Shaping a minibinder for an archaeal 4VR domain

A tyrosine sat midway along a target helix, with greasy side chains around it and lysines and an arginine farther along. That helix ran through the binding site on the 4-vinyl reductase 4VR domain-containing protein of a Thermoprotei archaeon. All structures and binding outcomes described here were predicted by computer, not measured.

Target sequence: MSFTLNDAKAMLSTAHEMFKSAGKAFLYYLGLGLGKRKAEEVAICTRIRDPLEYAVLWAQSMGWGEFAIRRSIGKVYVLARNLFECFREEAEEVSPEPRSQIFRGFLAGFLSRIWGKDVKVVEIKCTAKGDECCEFEITPS

Starting binder, 79 residues in a three-helix fold: QSKAEEMLSYLRQLRRLAEENDGDGDLDWKDPEVQDLMQKFAKAFDSVMLGDKDDEKISKEEFREGMKEAKAAAEEEEQ

Here is the predicted structure of the unmutated complex.
Amino acid sequence: MSFTLNDAKAMLSTAHEMFKSAGKAFLYYLGLGLGKRKAEEVAICTRIRDPLEYAVLWAQSMGWGEFAIRRSIGKVYVLARNLFECFREEAEEVSPEPRSQIFRGFLAGFLSRIWGKDVKVVEIKCTAKGDECCEFEITPS
Amino acid sequence: QSKAEEMLSYLRQLRRLAEENDGDGDLDWKDPEVQDLMQKFAKAFDSVMLGDKDDEKISKEEFREGMKEAKAAAEEEEQ
Repeated sequence: MSFTLNDAKAMLSTAHEMFKSAGKAFLYYLGLGLGKRKAEEVAICTRIRDPLEYAVLWAQSMGWGEFAIRRSIGKVYVLARNLFECFREEAEEVSPEPRSQIFRGFLAGFLSRIWGKDVKVVEIKCTAKGDECCEFEITPS
Repeated sequence: QSKAEEMLSYLRQLRRLAEENDGDGDLDWKDPEVQDLMQKFAKAFDSVMLGDKDDEKISKEEFREGMKEAKAAAEEEEQ
């Protein structure tokens, strides 16, 4: 009764081929909801020191990818390698758009719930577009 | 039988609805039939990722609000 990486790949391949604007929004919605629900679970635990670090480590423990956080003045970024949504070596073409809707939605939902304010997460680099790794810019509003 | 097969079935039904939609072959997320399938998929997804808990929390209003937020986020990323 498990959802494997292969199951995720098959689902995402199907979704990307069938959906356009609404499909991207739906994938983001899935991540957003997951993030908010995970944040609700951990809000019971009062020992979270760094919500962003917790979120990416949990995603890594789930096998979603390998993550690093880069912080600079007023800017926070998450770098990801082997991110499951960007797995597309079987696809013929690079994508004209970033593909990590579930993951960026997860971060937005998790962080917004913990911080109590809207959080924007934008994928500025994506391996599906041919970039070396995926990179997300995180902006609290 | 499996959660993955159930979820794929919902996606195939969503594909059929998108193909029947006159607007660019995209989904009409405001269509009640589309909303029902999306909600079913989302419940299954959460169950797989977080383990089953009571998931009756996804009301039609919560779904609509979440999708509005998701569409806004998708549109901002297009630039």

Each step mutated the binder and compared it with the baseline, the best design up to that point.

The first step was F45→N + E77→D. In helix 2, F45 lay against target L30 and L34; in helix 3, E77 formed a salt bridge with target R104 and hydrogen bonds to target Q101 and the E123 backbone. Predicted affinity fell steeply, and no reliable pose emerged. Lost hydrophobic contact or the shorter reach of aspartate could have been responsible.

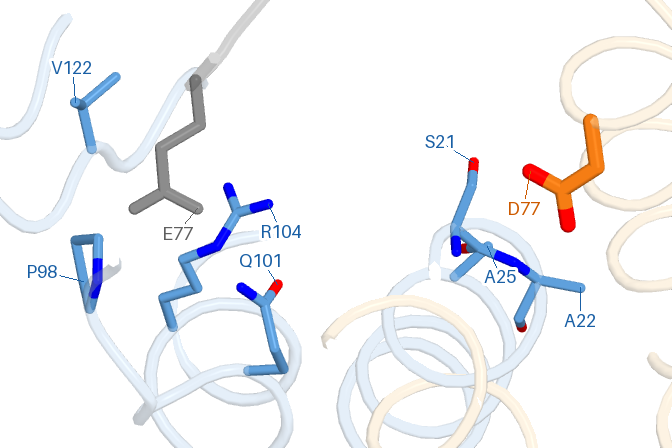
E77→D laid onto the earlier pose near target Q101 and R104, with the old side chain gray, the new one orange and target residues blue. Only one of the repeated predictions is pictured each time, with dashes for its possible hydrogen bonds; a bond that most other predictions lack is treated as absent in the text.

Next came L8→N + M49→A. L8, in helix 1, touched target M11, while M49, in helix 2, touched target L34 and W64. The ranking hardly moved, and the baseline stayed. N8 made no lasting contact and A49 kept only L34, suggesting that the lost contacts contributed little.

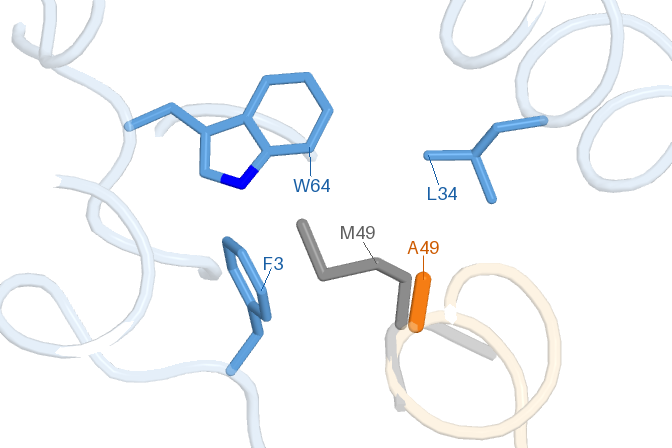
M49→A near target F3, L34 and W64.

In R15→M + A42→V, the helix 1 arginine had rested on target M18 and the helix 2 alanine had grazed target Y29 and L30. The pair ranked lower, with no dependable pose. Valine may have crowded the interface, but neither mutation was tested alone.

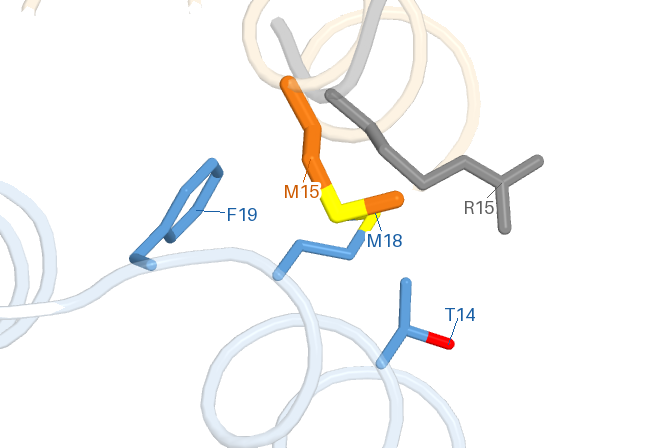
R15→M laid onto the earlier pose near target T14, M18 and F19.

A4→H + E77→Q changed a helix 1 alanine lying against target D7 and the glutamate that paired with target R104, close to the acidic target E123. Predicted affinity rose, and this became the baseline. H4 only brushed the target, while Q77 hydrogen-bonded to R104 and the E123 backbone. The neutral amide probably relieved charge repulsion while preserving reach, though the credit could not be divided between the mutations.

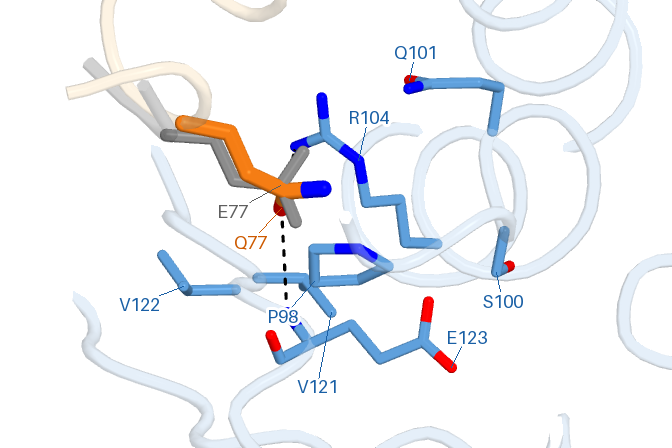
E77→Q near target Q101, R104 and E123.

M67→V altered a helix 3 residue nestled against target A25, F26 and Y29. On its own, it came out far behind in the prediction and left the pose uncertain. Short, branched valine presumably could not fill the space that flexible methionine had occupied.

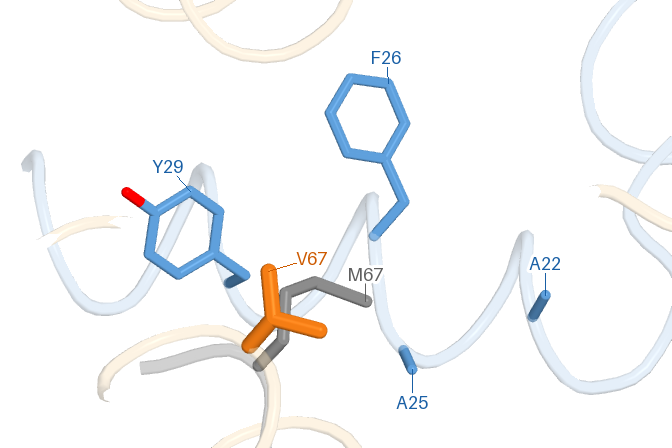
M67→V near target A25, F26 and Y29.

One turn earlier in that helix, F63→V replaced a ring that leaned on target Y29. Predicted affinity was lower. V63 made no persistent contact, the binder shifted, and binder L50 lost target R37 and K38. The aromatic ring apparently helped hold the binder in position.

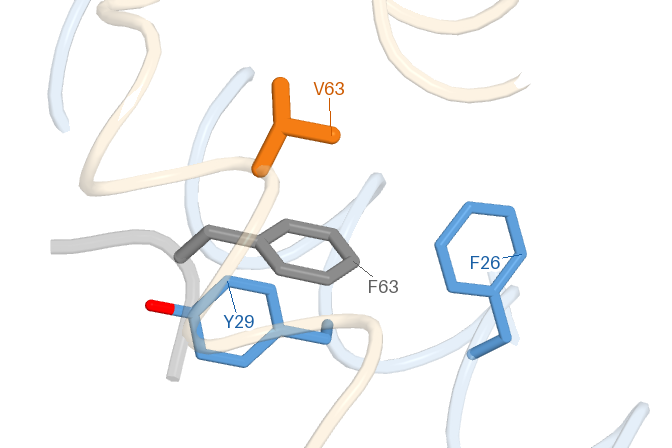
F63→V near target F26 and Y29.

The next step was M7→W + A73→K. M7, in helix 1, skimmed target M11; A73, in helix 3, sat against target Y28 and hydrogen-bonded through its backbone to target R104. The variant ranked lower. W7 reached target F3, but K73 had no stable contact, and nearby binder E69 and A70 each lost one. A long, positive side chain may have fitted poorly beside R104.

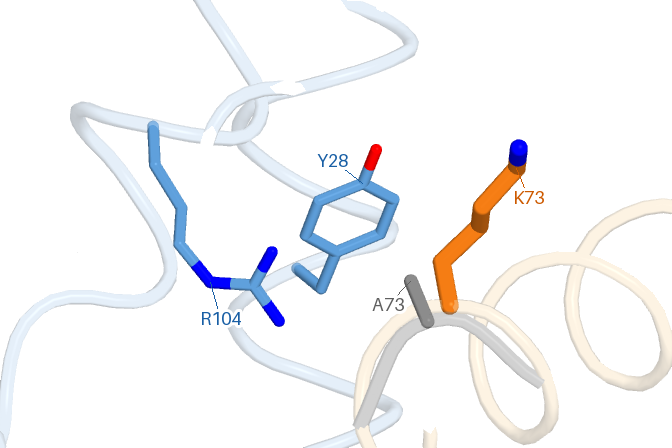
A73→K near target Y28 and R104.

K71→R exchanged a helix 3 lysine touching target A25. Predicted affinity was essentially unchanged, and the mutation was not kept. Arginine touched the same alanine, as might be expected of another long, positive side chain.

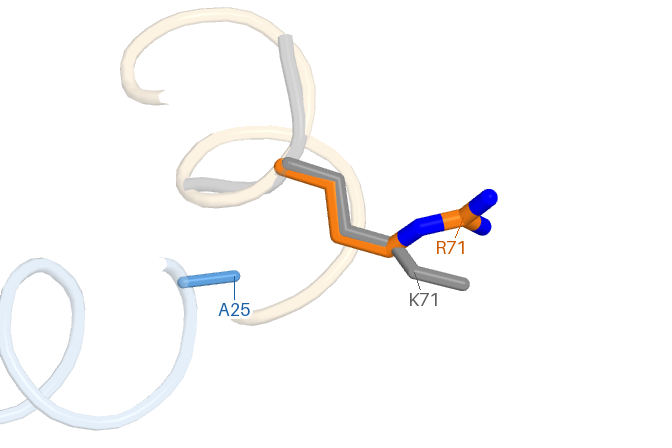
K71→R beside target A25.

H4→N + L11→V + M67→W followed. H4 brushed target S2, F3 and D7, L11 in helix 1 lay on target M11, and M67 spanned target A25, F26 and Y29. The combination came out behind in the prediction. N4 hydrogen-bonded to D7 and V11 touched target T14, while W67 kept A25 and F26 but lost Y29. Together with the valine result, this hinted that shape mattered at position 67, although the other mutations clouded the comparison.

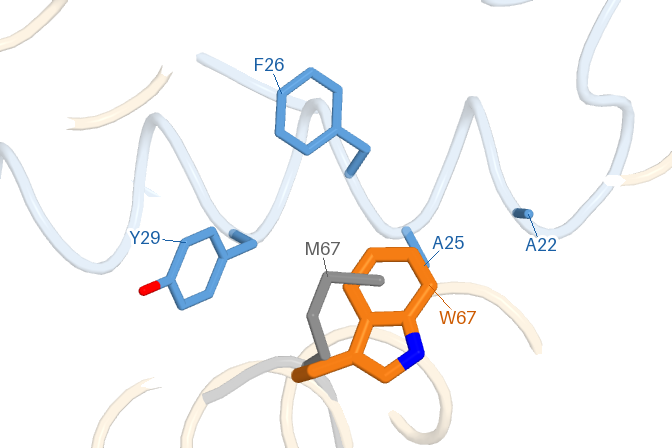
M67→W near target A25, F26 and Y29.

G25→W + D26→W + I58→V changed the binder's loops. G25 grazed target M18 and F19, D26 rested on target K20, and I58 skimmed target Y29. Predicted affinity fell sharply. W25 lay against M18 and K20, but W26 only brushed M18, and V58 had no regular contact. Two bulky rings may have strained a loop that relied on glycine's flexibility.

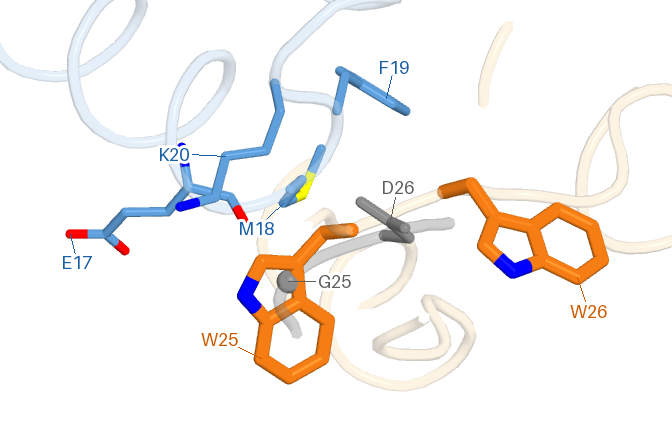
G25→W + D26→W near target M18, F19 and K20.

I58→V was then made alone, at the same light contact with target Y29. It ranked about level with the baseline and was set aside. Valine still skimmed Y29, so the preceding loss was probably due to one or both tryptophans.

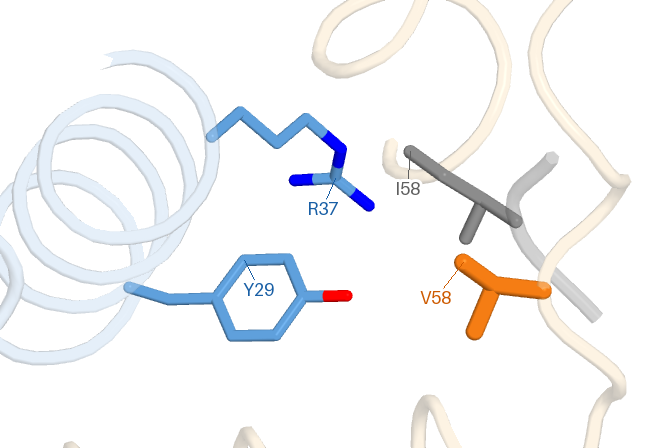
I58→V near target Y29 and R37.

In L11→K + E78→I, the leucine had touched target M11, and the helix 3 glutamate had sat near the like charge of target E97. The prediction showed no real difference, and the baseline stood. K11 lay against target T14 and I78 against E97. Both positions may have been tolerant, or a gain may have offset a loss.

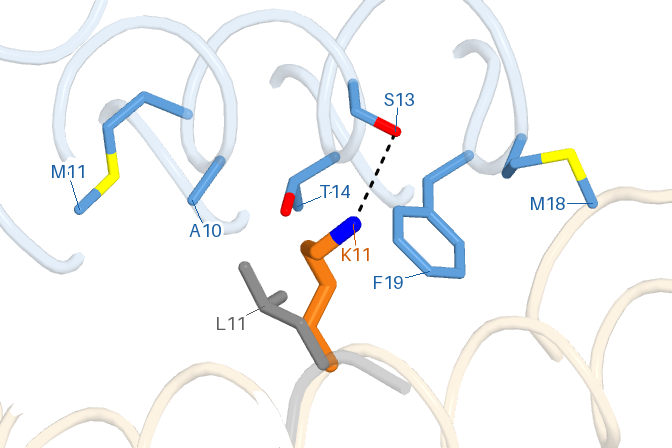
L11→K near target M11 and T14.

L11→I + F45→V + Q77→L touched all three helices. L11 met target M11, F45 met target L30 and L34, and Q77 hydrogen-bonded to target R104 and the E123 backbone. Predicted affinity was lower. In a shifted pose, I11 kept M11, V45 kept only L30, and L77 just grazed target S21. A smaller side chain at 45 and the loss of hydrogen bonding at 77 were both plausible causes.

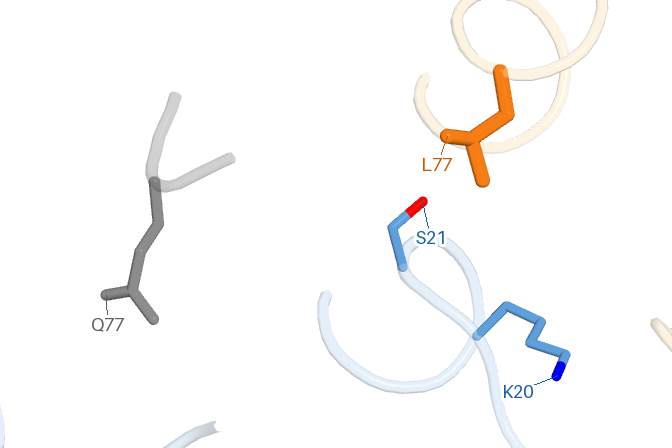
Q77→L near target K20 and S21, with the old binder laid onto the new pose.

D46→F replaced a helix 2 aspartate that had formed a salt bridge with target R37 in the starting design but now only brushed it and target L34. The mutant ranked far higher and became the baseline. F46 packed against target L30, G33, L34 and R37. Glycine has no side chain, so G33 probably left a hollow in the target helix where the ring could bury itself between greasy neighbors.

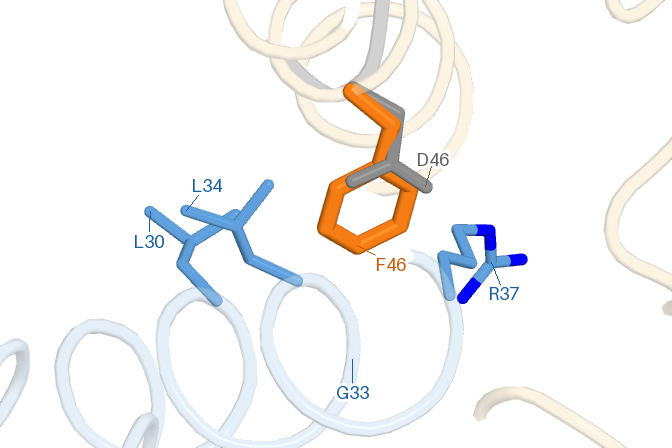
D46→F near target L30, G33, L34 and R37.

The next step was R15→K + M38→Q + A74→V. R15 now hydrogen-bonded to target T14, M38 in helix 2 touched target F19 and F26, and A74 in helix 3 touched target K24. The trio came out ahead in the prediction and was carried forward. K15 only grazed target T14 and E17, Q38 kept F26, and V74 covered both K24 and target A25, while binder Q77 gained target V122. Snugger packing of helix 3 was one possible explanation, but no mutation was isolated.

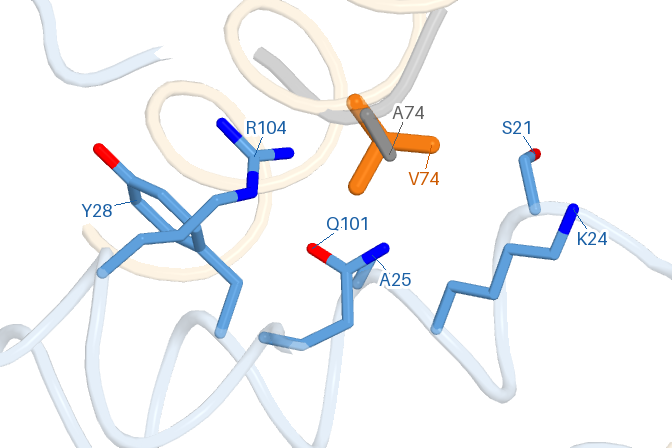
A74→V near target K24, A25 and Y28.

F45→D + E76→A changed the ring lying on target F3, L30 and L34 and a helix 3 glutamate paired with target K120. Predicted affinity fell a long way, and no trustworthy pose was found. Placing a charge on a hydrophobic patch was probably costly, and the salt bridge was removed as well.

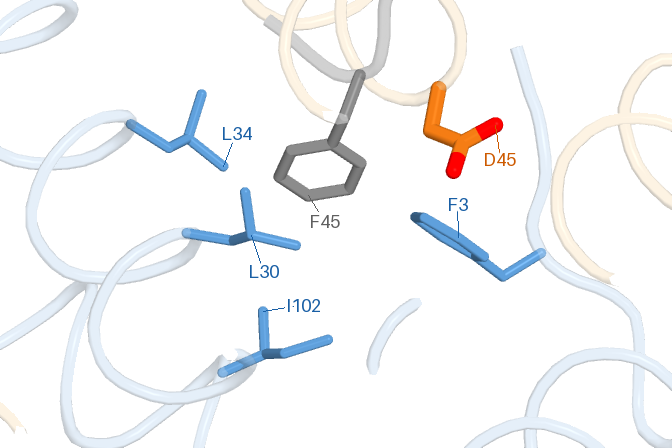
F45→D near target F3, L30 and L34.

H4→I + L8→M + V48→L involved a histidine grazing target D7 and two residues, in helices 1 and 2, with no consistent target contact. The ranking stayed much the same, as did the baseline. I4, M8 and L48 reached target D7, M11 and F3, respectively, but binder F63 and K71 each lost a contact, perhaps cancelling any benefit.

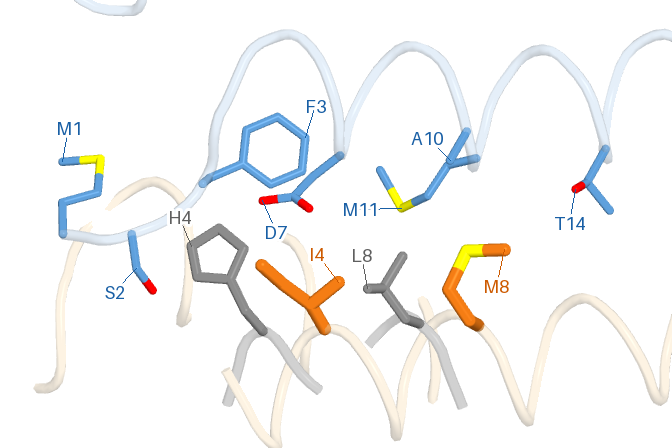
H4→I + L8→M near target F3, D7 and M11.

V48→L was also made alone, again replacing a valine with no steady partner. Predicted affinity held level, so it was not adopted. Leucine reached target F3, but that contact evidently added little.

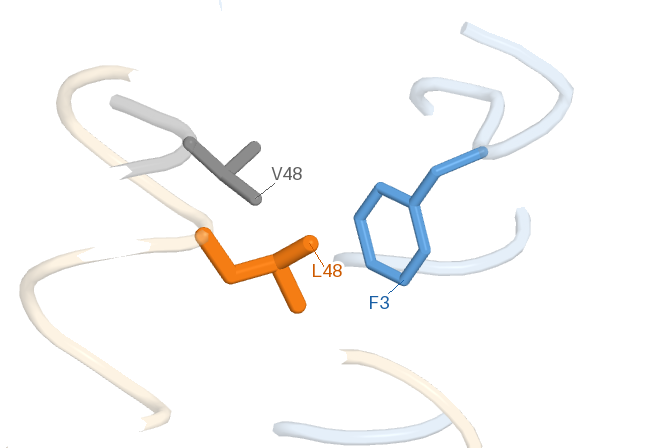
V48→L beside target F3.

The best design overall carried A4→H + R15→K + M38→Q + D46→F + A74→V + E77→Q. It ranked far higher than the start and had a confidently predicted interface.

Final sequence: QSKHEEMLSYLRQLKRLAEENDGDGDLDWKDPEVQDLQQKFAKAFFSVMLGDKDDEKISKEEFREGMKEAKAAVEEQEQ

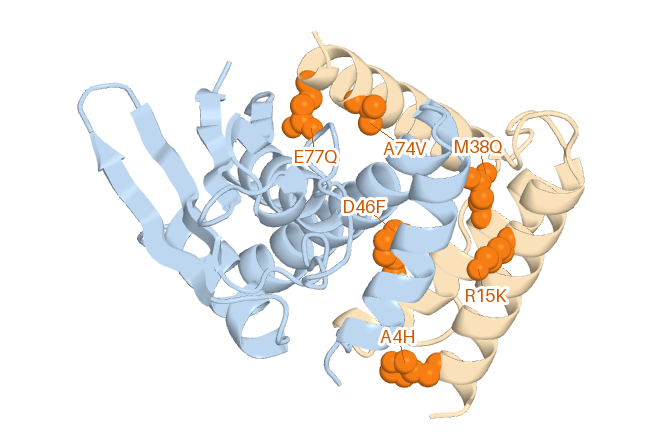
The final complex, with the target pale blue, the binder pale orange and the side chains that differ from the start as orange spheres.

For this target, the predictions favored close hydrophobic packing along the helix from A25 to R37. The clearest support was for binder F46 over target G33, M67 against target A25, F26 and Y29, and F63 beside Y29. Binder F45 also appeared important, since every variant that replaced it ranked lower, though each carried other mutations. Toward the end of helix 3, combined mutations pointed more tentatively to a small residue at 73, valine at 74 and a neutral hydrogen-bonding glutamine at 77, facing target R104 and E123.

The predictions argued against shrinking binder positions 63 and 67 and, less directly, against a small or polar residue at 45, tryptophan at 67, lysine at 73 and paired tryptophans at 25 and 26. Extra contacts with target F3, D7 and M11 brought no clear predicted gain.